# Design review: a minibinder against an NADPH-dependent FMN reductase-like domain-containing protein

The target was an NADPH-dependent FMN reductase-like domain-containing protein.

Target sequence: MKILAISGSARKVSTNTALLKAMRDIAPSSIEFTVFDQINNLPIFSPDNEGEKTPTVVEDFIKSVSASDGIIISSPEYIRCIPGGLKNAIDWMVSRTEIIDKPIILVHASSRGDDMLVSLRRVLSTVSSNFFEDLFLRFSLLSKSPEQIFEMLHTEEYKSQITPFLLSFVSEIQKYKDQLE

Starting binder sequence: RRRDELTPLEERTVRKLLKNFDAPDELFNLLKEAVRRGGGPSAQDIRDFLEEKDASYEDARIVMAILRYLLERRR

Structure prediction before any mutation:
């Protein structure tokens, strides 16, 4: 089972990226868990650049989406909204078939950011028929360094929440795959 | 199996993706007929419908992606 985890942060040091990397380390060995933390490398979407003109870095990103069985997104809130880089990545995918039925869930690294979450849920339900809104995990991590996040999430208190959450997502992906027959 | 009809999964997929569109039932019927053999609307016919309805660029991108998704499953 291949999971692509996307950090919506434009920053090199990010609680969202640290959350996803800790989840990668905790993930059961049956899950090939990859973290994409380079969202700010995608050029700004333009309709003029779709199709044959699609930049190589965008095609490589979409290939990683296509190769995954499911996607996990963790994003900060920039100015009450979805970060521009993450929205831009989604803009590139809207015209692509790779996202249409892709299983997608969210995790969140803050007790804040509800305006962003409302917007992101709306956007994701628009682009994928398999956005699982009710499968959601949230931690309050904003005051913590990446090292503190790693240590905290590896305690039994947090692993006992993360592992079942990931297995629930695998179960939903498998249910969808069984319907493809 | 009838390849000229939407499967139950495909119907659910298309209806979910169209639910917030202005004319979701008309678009659903166009997409459904586009996969039927023997004279259904072409991709250009669907683009013409979207233009006639003054659909946004984004809405047109979504509908055309759904059409390609359905057609790719039939190759």
């Amino acid at each position: 089972m291949k999971i692509l985890a996307i950090s919506g942060s434009a920053r090199k040091v990010s609680t969202n990226t640290a959350l996803l990397k800790a989840m990668r380390d905790i993930a059961p060995s049956s899950i090939e868990f990859t973290v994409f933390d380079q969202i700010n490398n995608l050029p700004i979407f333009s309709p003029d650049n779709e199709g044959e003109k699609t930049p190589t870095v965008v095609e490589d990103f979409i290939k990683s989406v296509s190769a995954s069985d499911g996607i996990i997104i963790s994003s900060p809130e920039y100015i009450r909204c979805i970060p521009g880089g993450l929205k831009n990545a989604i803009d590139w995918m809207v015209s692509r078939t790779e996202i249409i039925d892709k299983p997608i869930i969210l995790v969140h690294a803050s007790s804040r950011g509800d305006d962003m979450l409302v917007s992101l849920r709306r956007v994701l339900s628009t682009v994928s028929s398999n956005f699982f809104e009710d499968l959601f995990l949230r931690f309050s991590l904003l005051s913590k360094s990446p090292e503190q996040i790693f240590e905290m999430l590896h305690t039994e208190e947090y692993k006992s929440q993360i592992t079942p959450f990931l297995l629930s997502f695998v179960s939903e992906i498998q249910k969808y795959k069984d319907q493809l027959e | 199996r009838r390849r000229d009809e939407l499967t139950p999964l495909e119907e659910r997929t298309v209806r979910k993706l169209l639910k917030n569109f202005d004319a979701p039932d008309e678009l659903f019927n166009l997409l459904k007929e586009a996969v039927r053999r023997g004279g259904g609307p072409s991709a250009q016919d669907i683009r013409d419908f979207l233009e006639e309805k003054d659909a946004s660029y984004e809405d047109a991108r979504i509908v055309m992606a759904i059409l390609r998704y359905l057609l790719e499953r039939r190759r």

All structures and mutation effects described here came from calculations on the interface, and none was measured experimentally.

## 1. L9I/L17E

Introducing L9I/L17E into helix 1 of the starting binder gave a large predicted loss. In the parent, L9 lay against target Y176, Q179 and L180, and L17 against target I100, V127, S128 and S129. The mutant could not be placed reliably. Burying a carboxylate beside nonpolar side chains was a plausible cause, although the change of shape at position 9 may also have mattered.

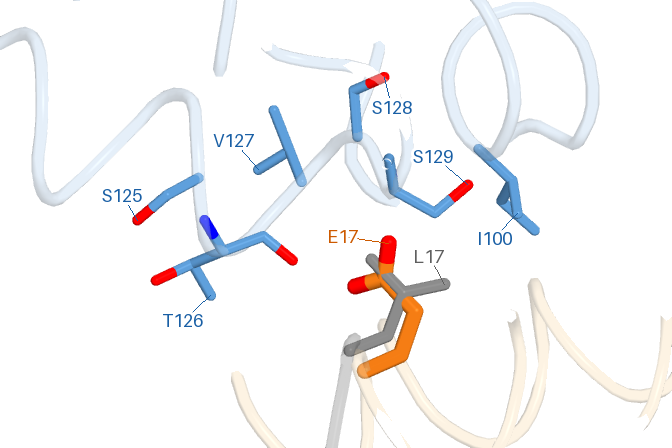
Binder mutation L17E near target I100 and S125 to S129, with the old side chain gray, the new one orange and target residues blue. Throughout, dashed lines are the polar contacts of just the one model drawn; the text follows the consensus of the predictions, so the two can differ.

## 2. R61A

R61A, in binder helix 4, was favored by the calculation, and this design became the parent. The arginine had touched target F45 and V94, formed a salt bridge with E50 and hydrogen-bonded to the D91 backbone. Alanine simply rested against target S95. Those polar bonds may not have repaid the cost of immobilizing a long, charged side chain and stripping away its water.

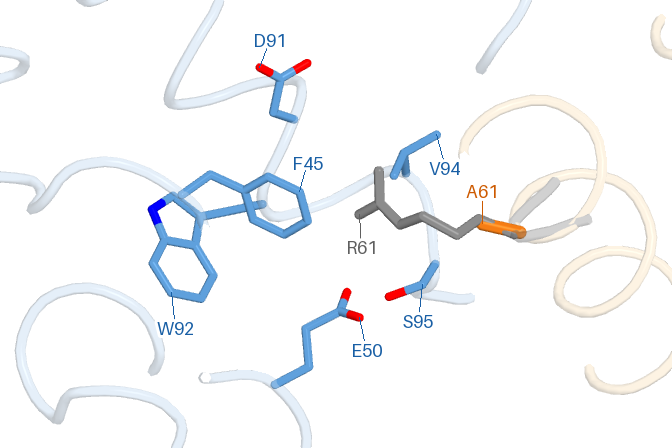
Binder mutation R61A with target F45, E50, D91, V94 and S95.

## 3. A61Y/R73L

The helix 4 pair A61Y/R73L ranked far worse than the parent. Binder A61 had sat against target S95, whereas R73 only grazed target L180. No dependable model of the new complex emerged. An aromatic ring may have been too bulky for position 61, but its effect was not separated from that of R73L.

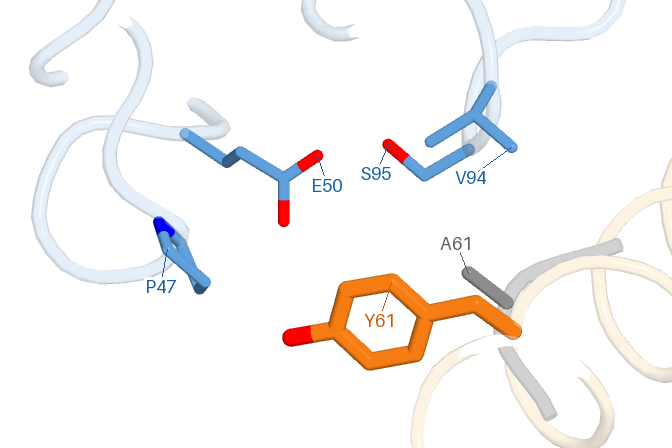
Binder mutation A61Y beside target P47, E50, V94 and S95.

## 4. I62L

I62L was predicted to be harmless but offered no gain, so the parent kept isoleucine. Either side chain at this helix 4 position leaned on target V94. The two are equally large and nonpolar, which suggested that this hydrophobic contact tolerated a shift in branching.

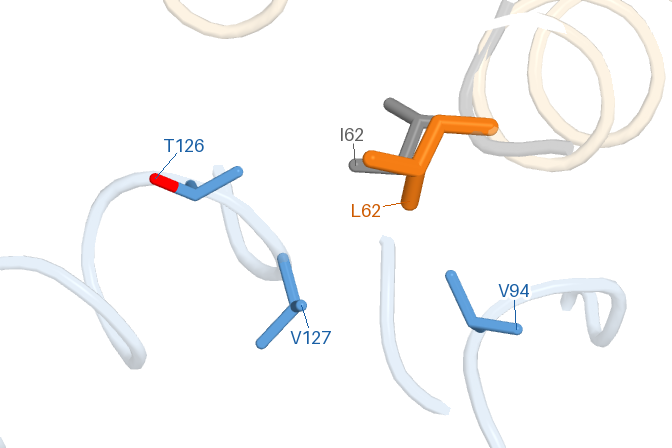
Binder mutation I62L near target V94, T126 and V127.

## 5. Y57W/R68P/E72L

The calculation strongly disfavored Y57W/R68P/E72L. Along the parent's helix 4, Y57 had contacted target F45 and P47 and hydrogen-bonded to E50, while binder R68 bonded to the target S95 backbone and binder E72 to target T97. The mutant's placement was uncertain. Each mutation removed the group that made one of those bonds, and proline probably also distorted the helix, so no single cause could be assigned.

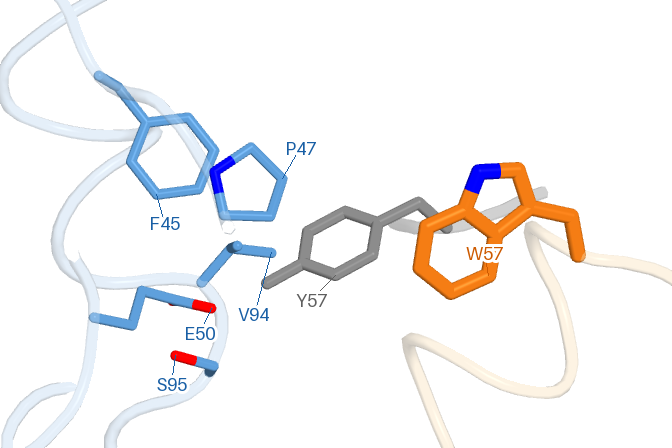
Binder mutation Y57W, overlaid on the parent's pose, with target F45, P47 and E50.

## 6. F21L/K32R

F21L/K32R produced a predicted gain, and both mutations joined R61A in the parent. Binder position 21 lay in a loop and position 32 in helix 2, and neither engaged the target consistently before or after. The contacts did not explain the result, though an effect on the binder's own fold was possible.

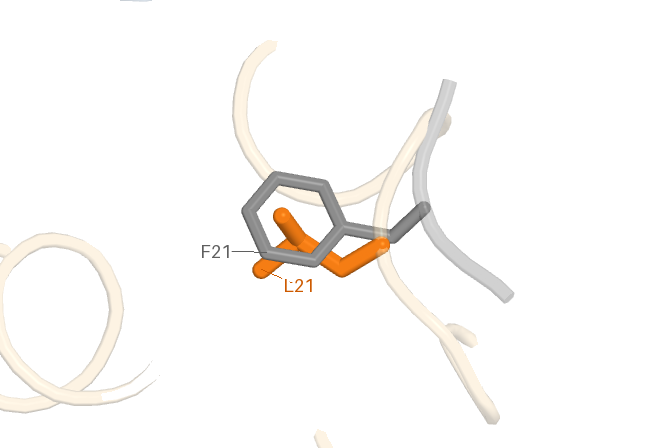
Binder mutation F21L, with no target residue near enough to be drawn.

## 7. L9R/I62A

L9R/I62A was predicted to impair binding severely. In helix 1, R9 still reached target Y176, Q179 and L180, as leucine had, while in helix 4, A62 retained only a trace of the contact with target V94. The loss could have reflected thinner hydrophobic packing at position 62, a charge at the formerly nonpolar position 9, or both.

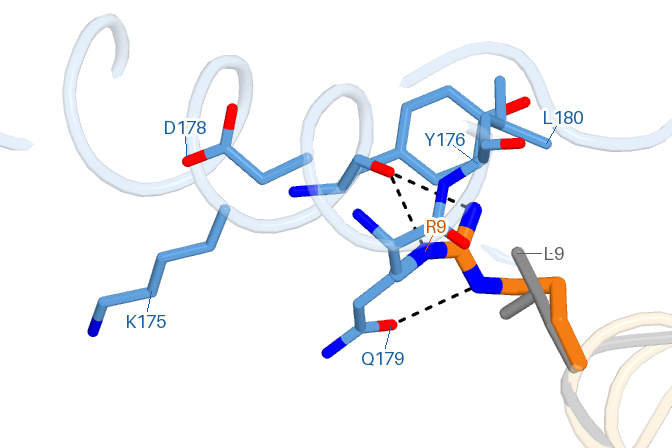
Binder mutation L9R among target K175, Y176, D178, Q179 and L180.

## 8. T13L/A61R/A65N

With T13L/A61R/A65N, the design ranked far worse. L13 in helix 1 kept threonine's contact with target S129, and R61 exchanged target S95 for F45, V94 and the E50 salt bridge. In helix 4, where A65 had touched only target S95, N65 also met R96, T97 and I100 and hydrogen-bonded to the backbone of V94, R96 and T97.

Elsewhere, binder R68 gained contact with target T97, and binder R12 lost its bond to target Q179. Reversing the favorable R61A probably contributed to the loss, despite the richer set of polar contacts.

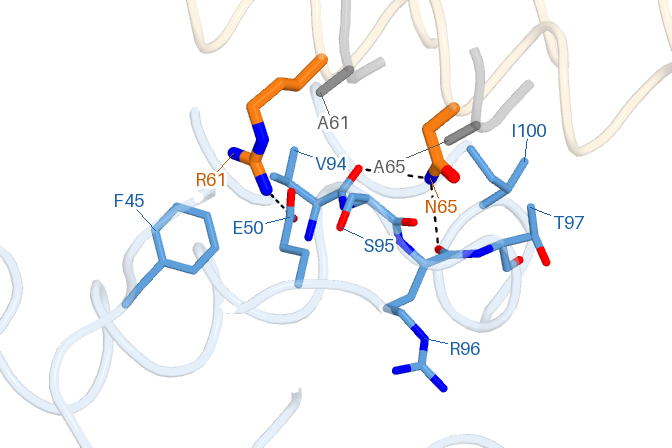
Binder mutations A61R/A65N with target F45, E50, V94 to T97 and I100.

## 9. L17I/A61L

A large predicted loss followed L17I/A61L. I17 stayed against target I100 and S129 but lost S128, and L61 touched target V94 instead of S95. Binder N20 gained contact with target T126, but binder Y57 lost its contact with target F45 and its bond to E50, and binder E72 no longer bonded to target T97. Changes so far apart on helix 4 suggested that the new side chain shapes had shifted how the binder sat.

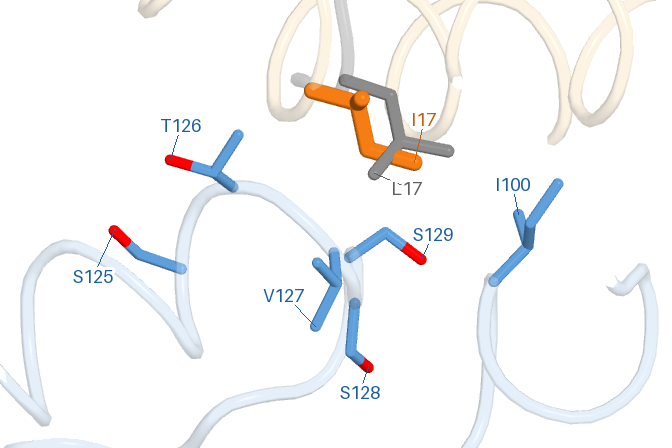
Binder mutation L17I beside target I100 and S125 to S129.

## 10. A61R/A65N/E72R

A61R/A65N/E72R was predicted to be very harmful. R61 recovered its original contacts and added a hydrogen bond to target S95, and N65 again bonded to the target backbone. However, R72 only brushed target T97, to which glutamate had bonded. Binder Y57 also parted from target F45, and binder I62 from target V94. The added polar bonds apparently could not offset the disruption along helix 4.

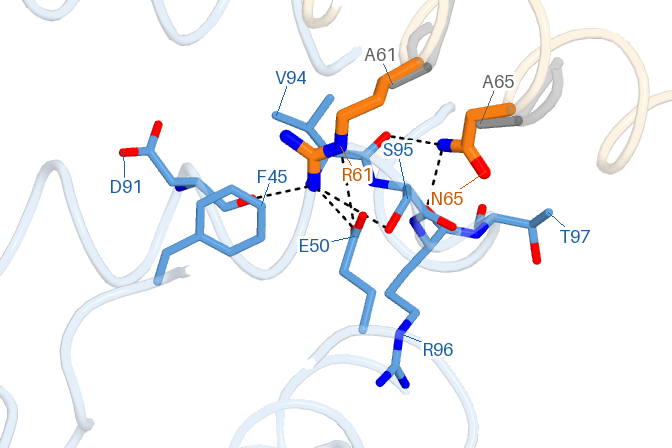
Binder mutations A61R/A65N near target F45, E50, D91 and V94 to T97.

## 11. R12Y/S42G

R12Y/S42G ranked better and was carried into the parent. In helix 1, R12 had hydrogen-bonded to target Q179, whereas Y12 made only glancing contact with target S129. Binder position 42, in helix 3, had no persistent target contact in either form. The bond to Q179 thus appeared dispensable, but the contacts offered no clear reason for the gain.

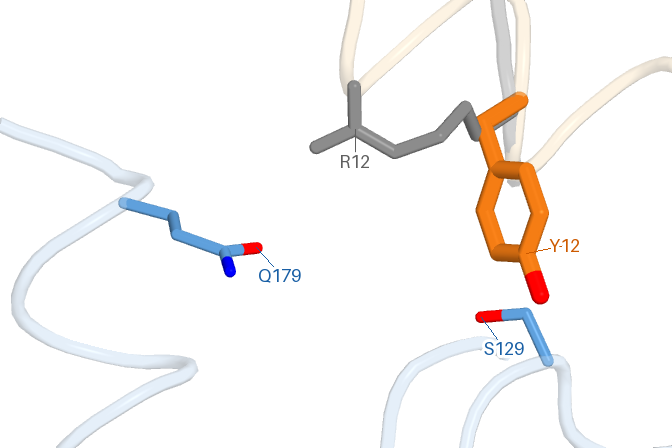
Binder mutation R12Y with target S129 and Q179.

## 12. I62A/A65N/R68K

I62A/A65N/R68K was heavily disfavored by the calculation. A62 nearly lost touch with target V94, while N65 made its backbone bonds and contacted target V94 to T97 and I100. K68 preserved arginine's bond to the target S95 backbone and also reached T97. Binder A61 moved from target S95 to V94, binder Y57 left V94, and binder L17 gained target V127. As in design 7, shortening I62 was a reasonable suspect, but neither design isolated it.

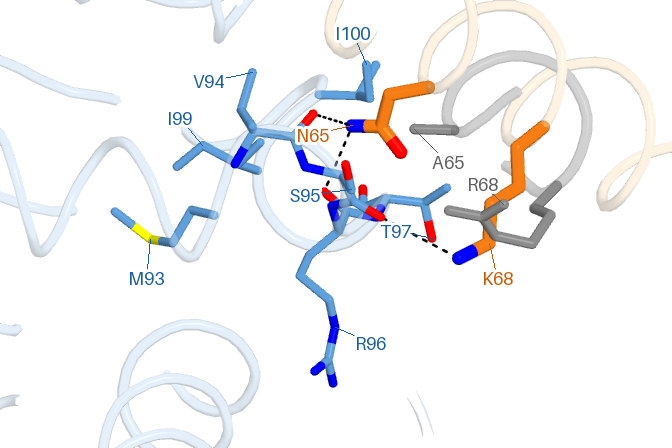
Binder mutations A65N/R68K beside target M93 to T97, I99 and I100.

## 13. L17S/A65Y

For L17S/A65Y, the predicted loss was large. Binder L17 had covered target I100, S128 and S129, and binder A65 had fitted against target S95. The calculation found no convincing arrangement for the mutant. Serine probably supplied too little nonpolar surface on helix 1, and tyrosine may have crowded the close approach of helix 4 to the target backbone.

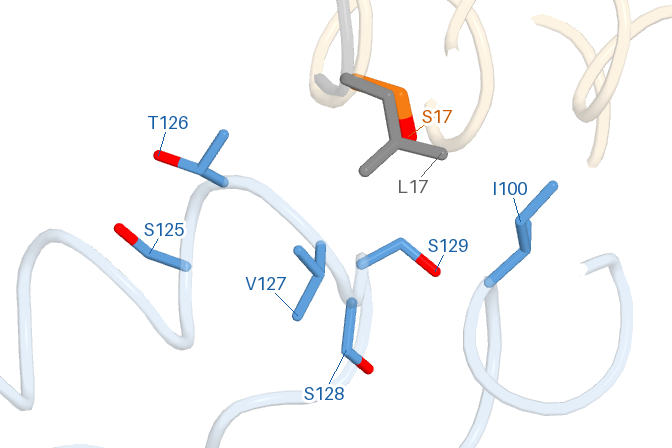
Binder mutation L17S, overlaid on the parent's pose, with target I100 and S125 to S129.

## 14. Y69R/R73Q

Y69R/R73Q, near the end of helix 4, ranked far worse. Y69 had lain across target T97, I100 and D101 and hydrogen-bonded to D101, while R73 only skimmed target D101 and L180. The new complex was too uncertain to interpret. Arginine could in principle have paired with target D101, but it lacks tyrosine's ring, whose removal seemed a likelier cause than the peripheral R73Q.

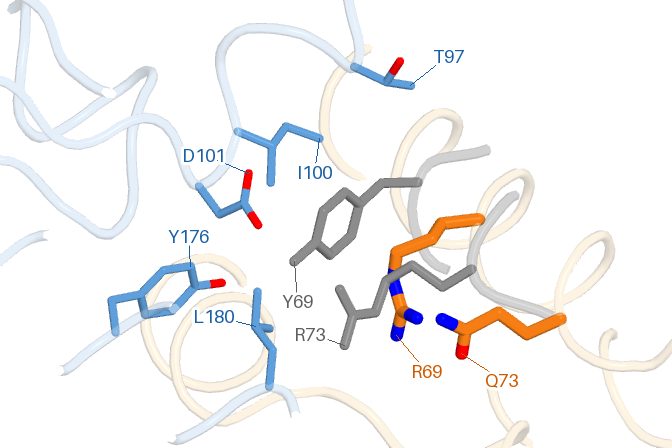
Binder mutations Y69R/R73Q, overlaid on the parent's pose, with target T97, I100, D101, Y176 and L180.

## 15. A65N

On its own, A65N was predicted to impair binding, and the parent was retained. Asparagine kept alanine's contact with target S95, added R96, T97 and I100, and bonded to the backbone of V94, R96 and T97. Binder A61 shifted from target S95 to V94, and binder Y57 lost V94. In this parent, the cost of burying the amide and adjusting its neighbors may have outweighed the new hydrogen bonds.

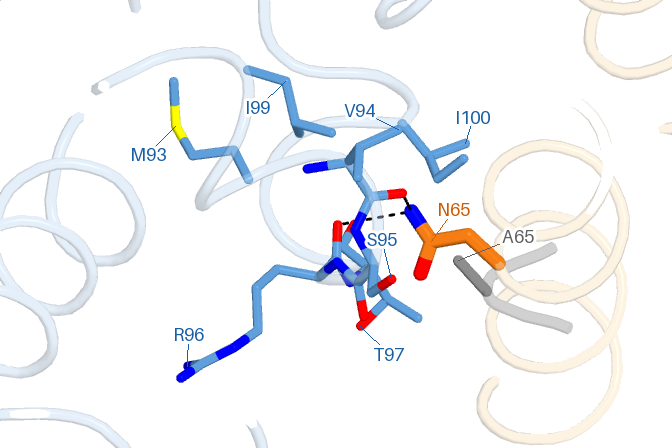
Binder mutation A65N with target M93 to T97, I99 and I100.

## 16. P41A/E58S/A65N

P41A/E58S/A65N was predicted to improve binding, and the design became the parent. N65 made the same contacts as in design 15, with the same changes at binder Y57 and A61. Position 41 in helix 3 still had no lasting target contact. In helix 4, E58 had lightly touched target V94 and T126, and S58 grazed only V94. Binder L17 gained target V127, and binder loop residue N20 hydrogen-bonded to target T126.

Because A65N alone had ranked worse, the difference lay with P41A, E58S or both. They may have let the binder settle more closely against target T126 and V127 while accommodating the asparagine.

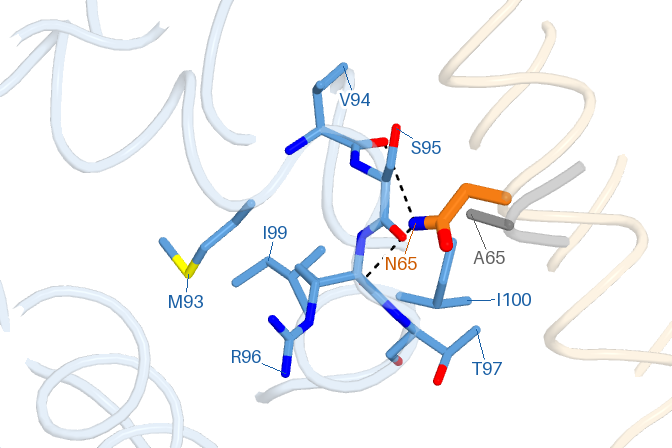
Binder mutation A65N near target M93 to T97, I99 and I100.

## 17. K16N/N65Y/R68D

K16N/N65Y/R68D brought a large predicted loss and was not kept. Each replaced residue had hydrogen-bonded to the target backbone: binder K16 at S129, N65 at V94, R96 and T97, and R68 at S95. The mutant had no trustworthy modelled position on the target. Asparagine may have been too short at 16 and tyrosine too large at 65, while aspartate at 68 could not donate a bond to a backbone carbonyl. Their separate effects remained unresolved.

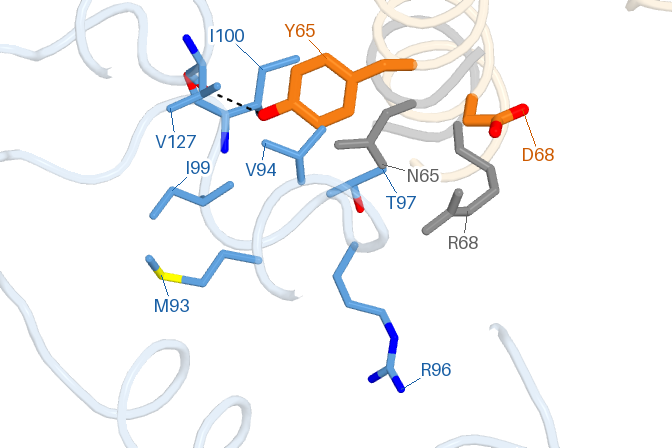
Binder mutations N65Y/R68D with target V94, R96, T97, I100 and V127.

## The resulting binder

Design 16 was the best overall and ranked far better than the starting binder. It carried R12Y/F21L/K32R/P41A/S42G/E58S/R61A/A65N.

Final binder sequence: RRRDELTPLEEYTVRKLLKNLDAPDELFNLLREAVRRGGGAGAQDIRDFLEEKDASYSDAAIVMNILRYLLERRR

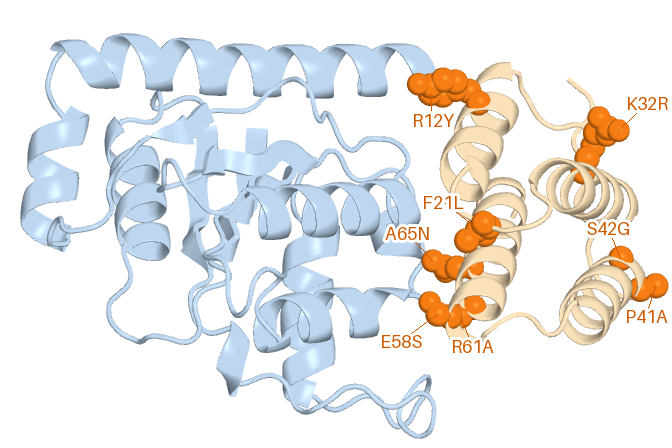
The whole final complex, with the target pale blue, the binder pale orange and side chains that differ from the start as orange spheres.

## What the predictions favored against this target

Binder helices 1 and 4 carried most of the modelled interface. On helix 1, the predictions favored keeping leucine at 9, against target Y176, Q179 and L180, and at 17, against target I100 and V127 to S129. Binder T13 and K16 met target S129, and binder N20 ended up hydrogen-bonded to target S125 and T126.

On helix 4, the favored designs used tyrosines that combined ring packing with a hydrogen bond to an acid, Y57 to target E50 and Y69 to target D101. Opposite target V94, they had a small residue at 61 and isoleucine at 62, where leucine served about equally well. Binder R68 supplied a donor for the target S95 backbone, and binder E72 an acceptor for target T97. Position 65 suited alanine, with asparagine favored only alongside P41A/E58S.

The predictions argued against large side chains at 61, tyrosine at 65, alanine at 62, proline or aspartate at 68, and the tested replacements of binder L9, L17, Y69 and E72. Apart from arginine at 61, these warnings rested on combined mutations. The single mutations at 61 and 65 gave the clearest lesson: extra polar bonds around target V94 and S95 did not by themselves improve predicted binding.